# Binder substitutions against 5-carboxymethyl-2-hydroxymuconate isomerase

The target is 5-carboxymethyl-2-hydroxymuconate isomerase from Actinomycetes.

Target sequence: MPQITVEYSAELNEAFDRRAFALALHQTLSPLVSSDVAAFKTRFRQIEESVIGDGSPAAMIHVRVGLLSGRPVALKQEVGRVSIGLVREHLKPVEGLPTQLTLEVHDLDREQYQKIVV

Starting minibinder: SLSTFNQFYYAIAFLTNRYIEYLNAGDTEGASIIRAIAQYFLEEALKEPPSPATELFIRAFEQLIKDIDEGKATQELKDLVEEARKLFGDN

Here is the predicted structure of the unmutated complex.
Amino acid sequence: MPQITVEYSAELNEAFDRRAFALALHQTLSPLVSSDVAAFKTRFRQIEESVIGDGSPAAMIHVRVGLLSGRPVALKQEVGRVSIGLVREHLKPVEGLPTQLTLEVHDLDREQYQKIVV
Amino acid sequence: SLSTFNQFYYAIAFLTNRYIEYLNAGDTEGASIIRAIAQYFLEEALKEPPSPATELFIRAFEQLIKDIDEGKATQELKDLVEEARKLFGDN
């Protein structure tokens, strides 16, 4: 039941292959988190405006990976390491635009999570 | 949905590949993380009823942990992962 949210700077619209990233992410994480690929949901939110650091021109990608609770910390650490690597692999460098890639893993409450397929 | 043994195969294959990448990069923190995950899956496999499949995965996760502890990627590990692939891979 992984719920993944990706925020990215508008300047990266052509440089960041979002669809390929999401498909690679789902396939790669599936065996690690013991979830079928069909259970993964990734959404992308383009950031209209951001200020980074001292306000010099820069871009960002921030990923939030929500996993049902109960997994060991080490497994969540590896999810983070694998996932941030995949972000980097699917981003073409943009000349003159330093880009910060960040990611966090958080728990979804297993006992209160609901899913229906219609 | 994945059966338990298919999930174990995909886990040992994933963990072995990631360990080898970390080993080759000299990334000891990454190797330590893989060891902890391998220990988790070993404990899950030990909860399964005894069977040749269960014993194969126990041996595979144990060998991965041993390789990590010794800083090696042995043929013994590769053979166990290949045996698991033949039985439970590509499903």

All structures and binding outcomes here come from computational prediction, and none is measured.

## 1. F41Y

Phe41, on the binder's second helix, only grazes the target's Leu32 and Ser34. What happens when F41Y gives its ring a hydroxyl?

The substitution is predicted to be neutral, so the starting design stays. Tyr41 brushes the same residues and the target's Leu75, probably too lightly to matter.

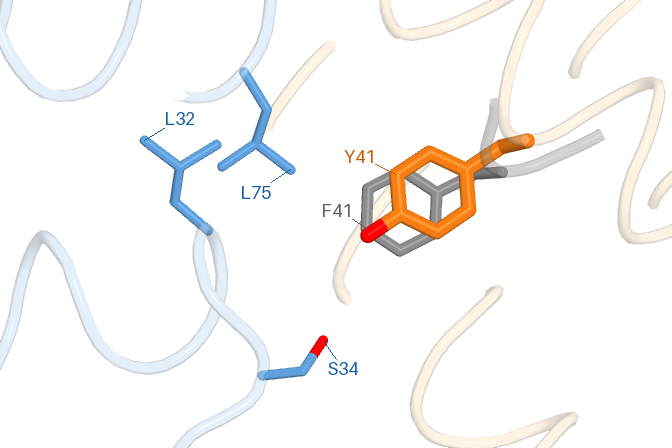
F41Y is shown with the old side chain in gray, the new one in orange, and the target's Leu32, Ser34 and Leu75 in blue. Dashes in these pictures mark polar contacts in a single prediction; the text counts only contacts that most of the models share.

## 2. I33W

On the same helix, Ile33 nestles against the target's Ala74, Gln77, Glu78 and Arg81. How does the bulkier side chain of I33W fare?

It brings a large predicted loss. The variant cannot be placed reliably on the target, perhaps because the indole ring is too big for the space isoleucine fills.

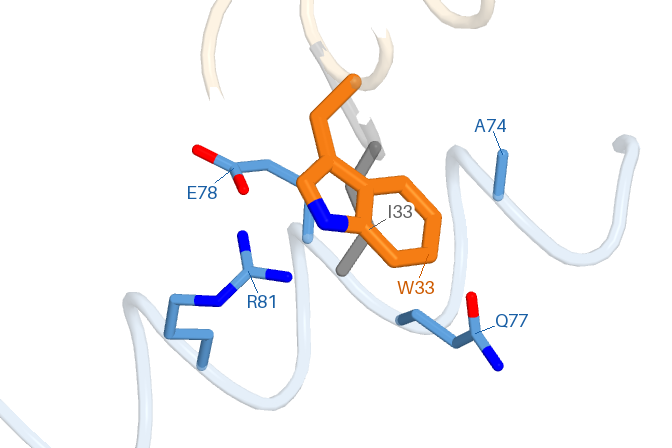
I33W is shown with the target's Ala74, Gln77, Glu78 and Arg81.

## 3. D27E

Asp27, in a binder loop, forms a salt bridge with the target's Arg81. What follows when D27E keeps the charge and adds a methylene?

This is predicted to be very harmful, and the binding arrangement becomes uncertain. The salt bridge may depend on reach as well as charge.

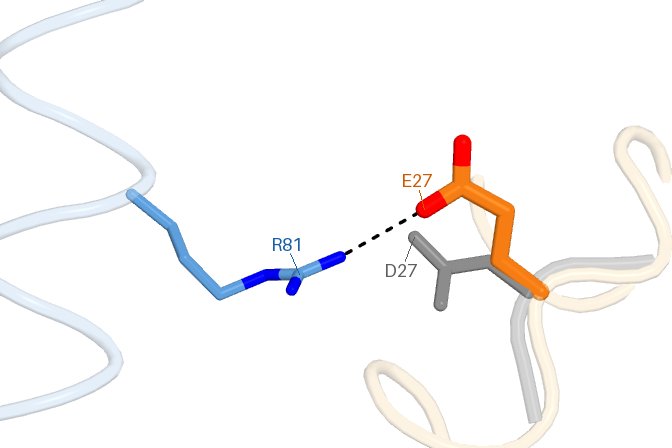
D27E appears beside the target's Arg81.

## 4. S3K

Ser3, early in the binder's first helix, has no consistent contact with the target. What does S3K do?

It yields a predicted gain, and this variant becomes the best design so far. Lys3 has no regular partner on the target either, so the contacts do not explain the result.

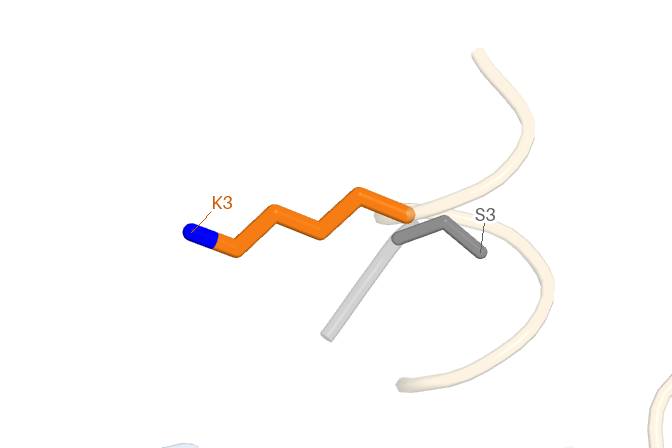
S3K is shown with no target residue near enough to draw.

## 5. F14N

Phe14, on the binder's first helix, rests against the target's Thr28, Pro31 and Leu32. What comes of trading its ring for a small amide in F14N?

The predicted loss is large. Asn14 merely skims Pro31 and Leu32, and the binder's Arg18 loses its packing against the target's Val82. Asparagine is probably too short and polar to cover this largely nonpolar patch.

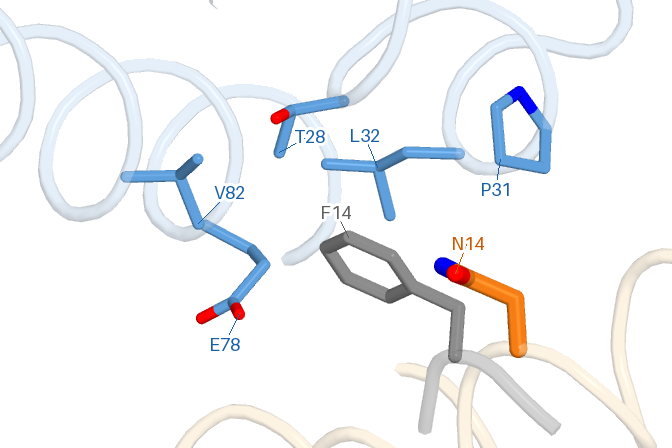
F14N is shown with the target's Thr28, Pro31, Leu32, Glu78 and Val82.

## 6. Y40F

Tyr40, on the binder's second helix, lies against the target's Pro72. What if Y40F removes its hydroxyl?

The substitution is predicted to be deleterious. Phe40 still meets Pro72, so the hydroxyl seems to contribute something the contacts do not reveal.

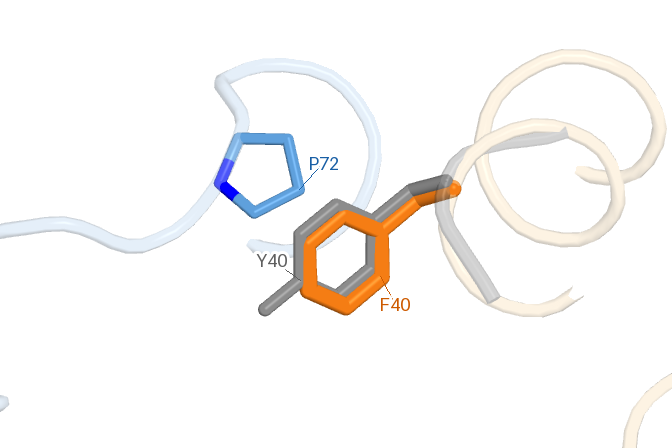
Y40F appears beside the target's Pro72.

## 7. I34R

Ile34, on the binder's second helix, leans on the target's Glu78. How does a positive charge, introduced by I34R, do beside that acid?

It is predicted to be strongly deleterious, and no dependable model of the complex emerges. Opposite charges attract, but a long arginine may not fit where a compact hydrophobic side chain sits.

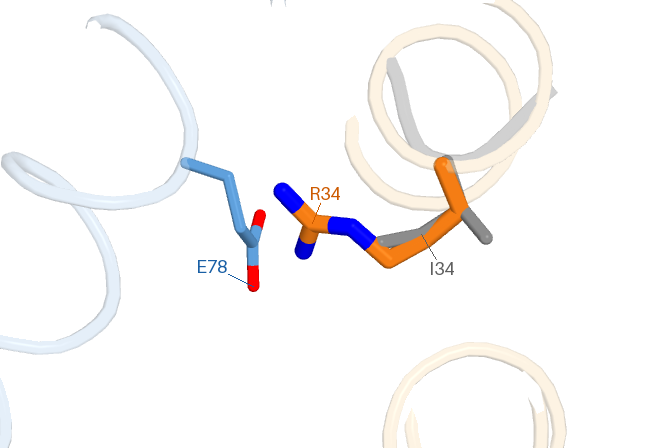
I34R is shown near the target's Glu78, with the variant laid onto the earlier design's pose.

## 8. I33Y

The binder's Ile33 contacts the target's Ala74, Gln77, Glu78 and Arg81. What does I33Y, with its ring and hydroxyl, do there?

A large predicted loss follows, and the binder's placement is unresolved. Together with the tryptophan result, this suggests that the site has little room for aromatic rings.

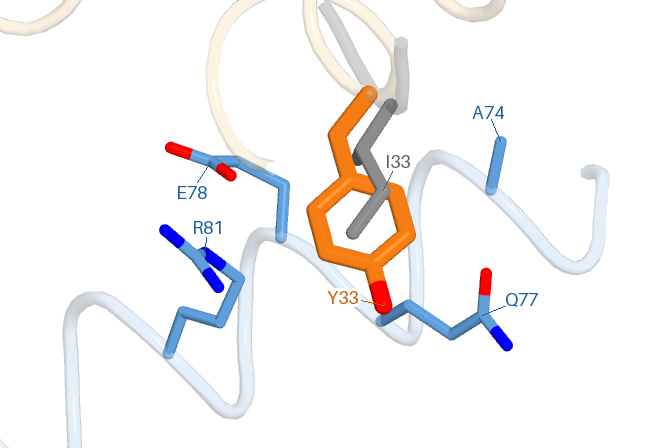
I33Y is shown with the target's Ala74, Gln77, Glu78 and Arg81.

## 9. G30D

Gly30, on the binder's second helix, makes glancing contact with the target's Arg81. What happens when G30D adds a carboxylate?

The substitution is predicted to be very harmful, leaving no trustworthy bound structure. Glycine's lack of a side chain may allow a close approach, and another acid could also repel the binder's nearby Asp27.

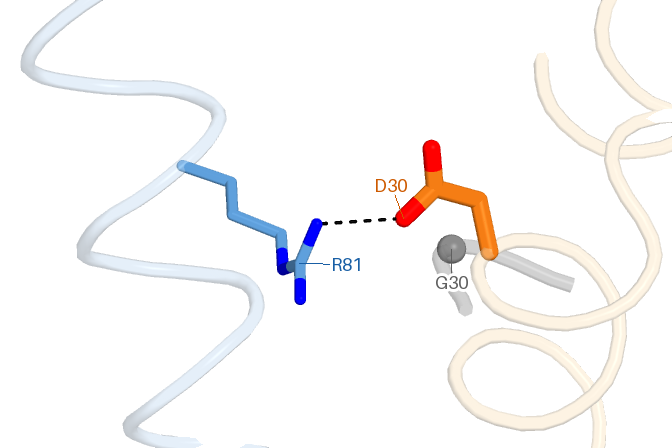
G30D appears beside the target's Arg81.

## 10. Y40M

The binder's Tyr40 sets its ring against the target's Pro72. How does the flexible, nonpolar chain of Y40M compare?

The outcome is a large predicted loss, although Met40 still contacts Pro72 and the binder's Phe14 now reaches the target's Glu78. Since phenylalanine costs less here, a flat ring probably suits the proline better.

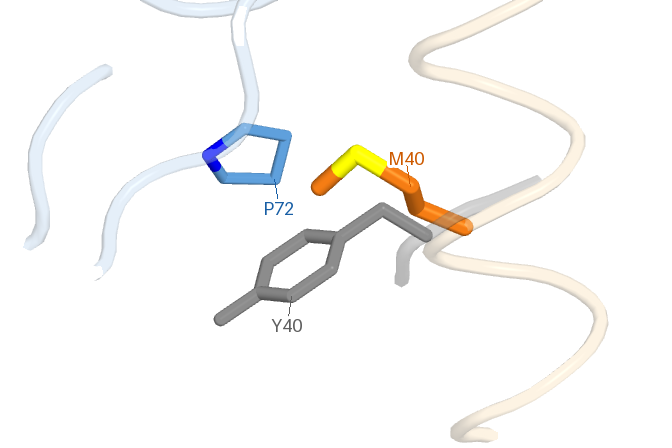
Y40M is shown with the target's Pro72.

## 11. E29T

Glu29, near the start of the binder's second helix, lightly touches the target's Arg81. What is the effect of E29T?

It is predicted to be harmful. Thr29 keeps the faint contact but has no charge to attract the arginine, and its branched side chain may suit the helix less well.

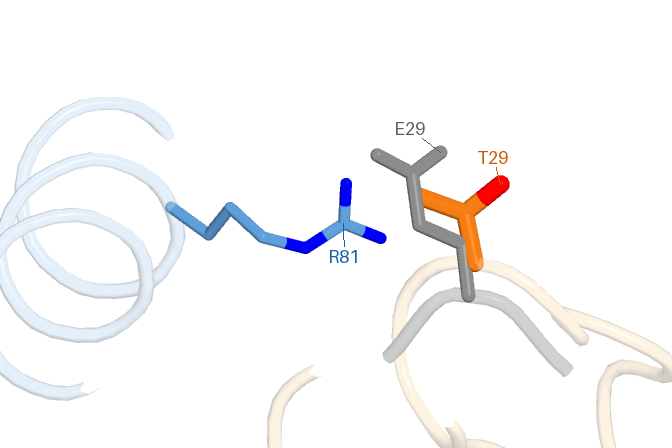
E29T appears beside the target's Arg81.

## 12. F14Y

The binder's Phe14 covers the target's Thr28, Pro31 and Leu32. What changes when F14Y puts a hydroxyl at the tip of the ring?

The substitution is predicted to be beneficial and joins S3K in the best design so far. Tyr14 packs against the target's Leu32 and Glu78 and hydrogen-bonds to the latter. Elsewhere, binder Tyr10 gains packing with target Leu32, binder Arg18 shifts its packing from target Val82 to Glu78, and binder Tyr22 stops resting on Glu78. The likely advantage is a ring that retains nonpolar contact while offering the acid a hydrogen bond.

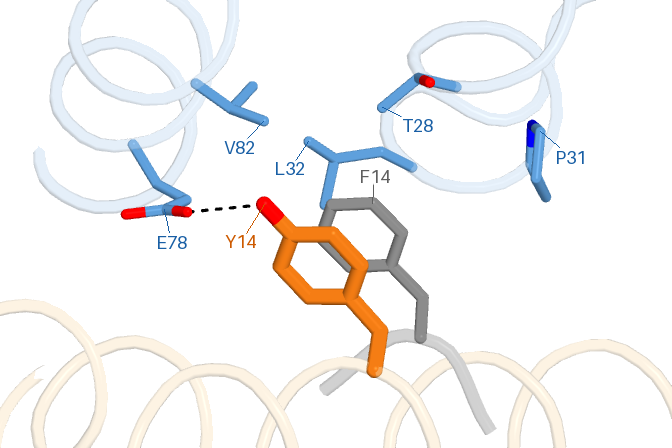
F14Y is shown with the target's Thr28, Pro31, Leu32, Glu78 and Val82.

## 13. Y14R

The binder's Tyr14 now spans the target's Leu32 and Glu78. What if Y14R offers that glutamate a positive charge instead of a hydroxyl?

The predicted loss is large. Arg14 forms no salt bridge and only grazes the target's Thr28. Binder Tyr22 gains packing and a hydrogen bond with target Arg81, but binder Tyr10 and Arg18 lose their packing against Leu32 and Glu78, respectively. As with asparagine, the missing ring is the probable cause.

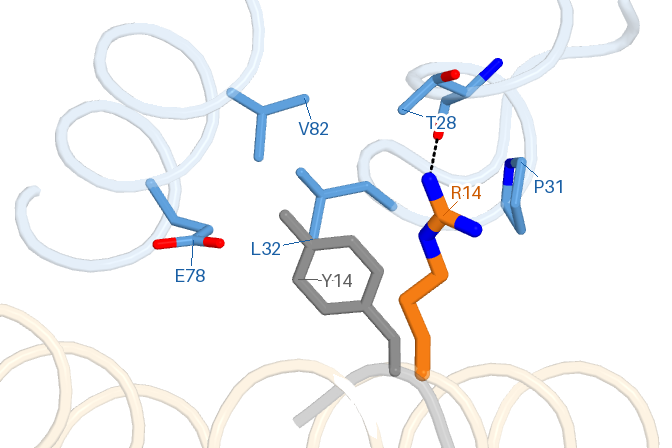
Y14R is shown with the target's Thr28, Pro31, Leu32, Glu78 and Val82.

## 14. Y10R

Tyr10, on the binder's first helix, sits against the target's Pro31 and Leu32. How does the same exchange fare here, as Y10R?

It brings a large predicted gain and is carried into the best design so far. Arg10 lies along the target's Ser30 and Pro31 and hydrogen-bonds to Ser30. The binder's Tyr14 and Arg18 also pick up packing with the target's Pro31 and Val82, respectively. Arginine plausibly suits this spot because its long stem can pack while its tip donates a hydrogen bond.

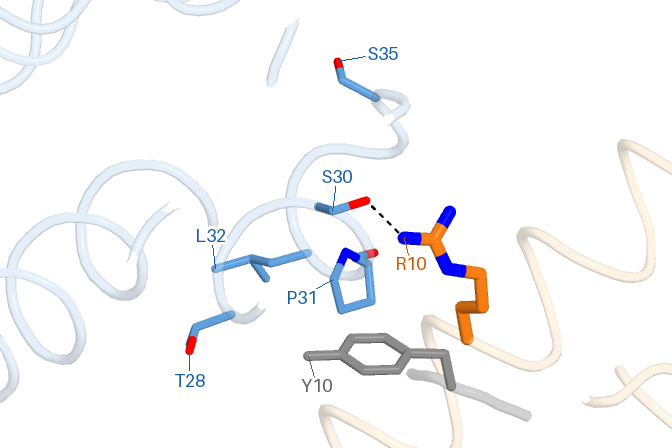
Y10R is shown with the target's Thr28, Ser30, Pro31, Leu32 and Ser35.

## 15. I37T

Ile37, on the binder's second helix, is tucked among the target's Leu32, Ala74, Leu75 and Glu78. What does the smaller, more polar side chain of I37T do?

It is predicted to be harmless, but without a gain Ile37 stays. Thr37 packs only against Leu75, and binder Ile33 loses contact with Ala74. The binder's Tyr40 and Phe41 both settle against Leu75, which may compensate.

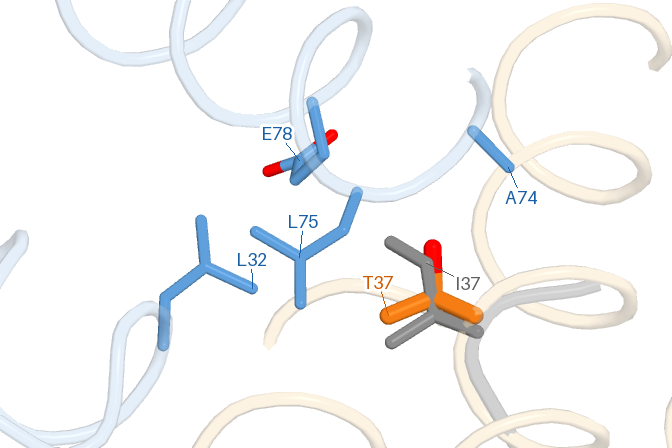
I37T is shown with the target's Leu32, Ala74, Leu75 and Glu78.

## 16. R18L

Arg18, on the binder's first helix, runs along the target's Glu78 and Val82 and forms a salt bridge with Glu78. What happens when R18L makes this position nonpolar?

The substitution is predicted to be strongly deleterious. Leu18 still touches Glu78, but the salt bridge and Val82 contact are gone. Binder Tyr14 also loses its hydrogen bond and packing with Glu78, and binder Ile33 loses target Gln77. Arginine therefore appears to support a wider network around the glutamate.

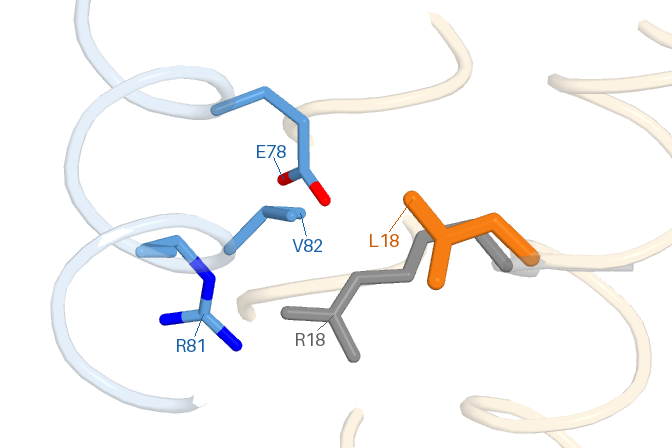
R18L is shown with the target's Glu78, Arg81 and Val82.

## What the predictions favor

The best design overall carries S3K, Y10R and F14Y, which together give a large predicted gain over the start.

Final sequence: SLKTFNQFYRAIAYLTNRYIEYLNAGDTEGASIIRAIAQYFLEEALKEPPSPATELFIRAFEQLIKDIDEGKATQELKDLVEEARKLFGDN

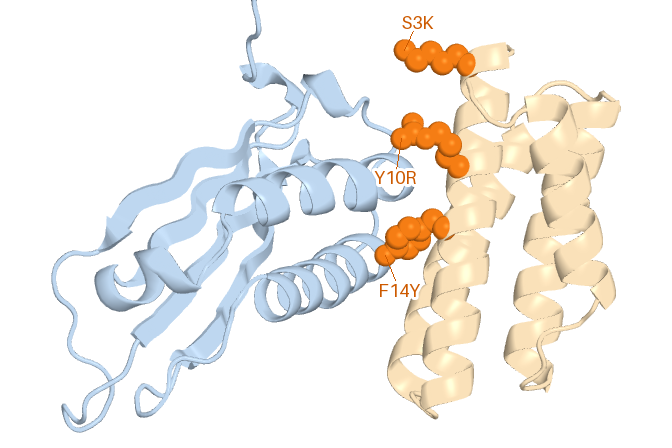
The final complex is shown with the target in pale blue, the binder in pale orange, and the side chains that differ from the start as orange spheres.

The predictions favor a binder that surrounds the target's Glu78 and Arg81 with well-placed partners. In the final model, Glu78 takes a salt bridge from binder Arg18 and hydrogen bonds from binder Tyr14 and Tyr22. Arg81 forms salt bridges with binder Asp27 and Glu29 and a hydrogen bond with Tyr22, a residue no variant tests.

Along the target's Ser30, Pro31 and Leu32, the preferred binder residues are arginine at position 10 and an aromatic ring at 14, with tyrosine ahead of phenylalanine. Tyrosine is also the best of those tried at binder position 40, against target Pro72. Isoleucines at binder positions 33, 34 and 37 supply compact packing, although 37 tolerates threonine, as 41 does tyrosine. Lysine at 3 is favored for reasons the contacts leave open.

On the binder, the predictions argue against large rings at 33, arginine at 34, aspartate in place of Gly30, a longer acid at 27, removing the charge at 18 or 29, and giving up the ring at 14 or 40. A complementary charge nearby is not enough, and the side chain apparently needs a size and reach that fit its site as well.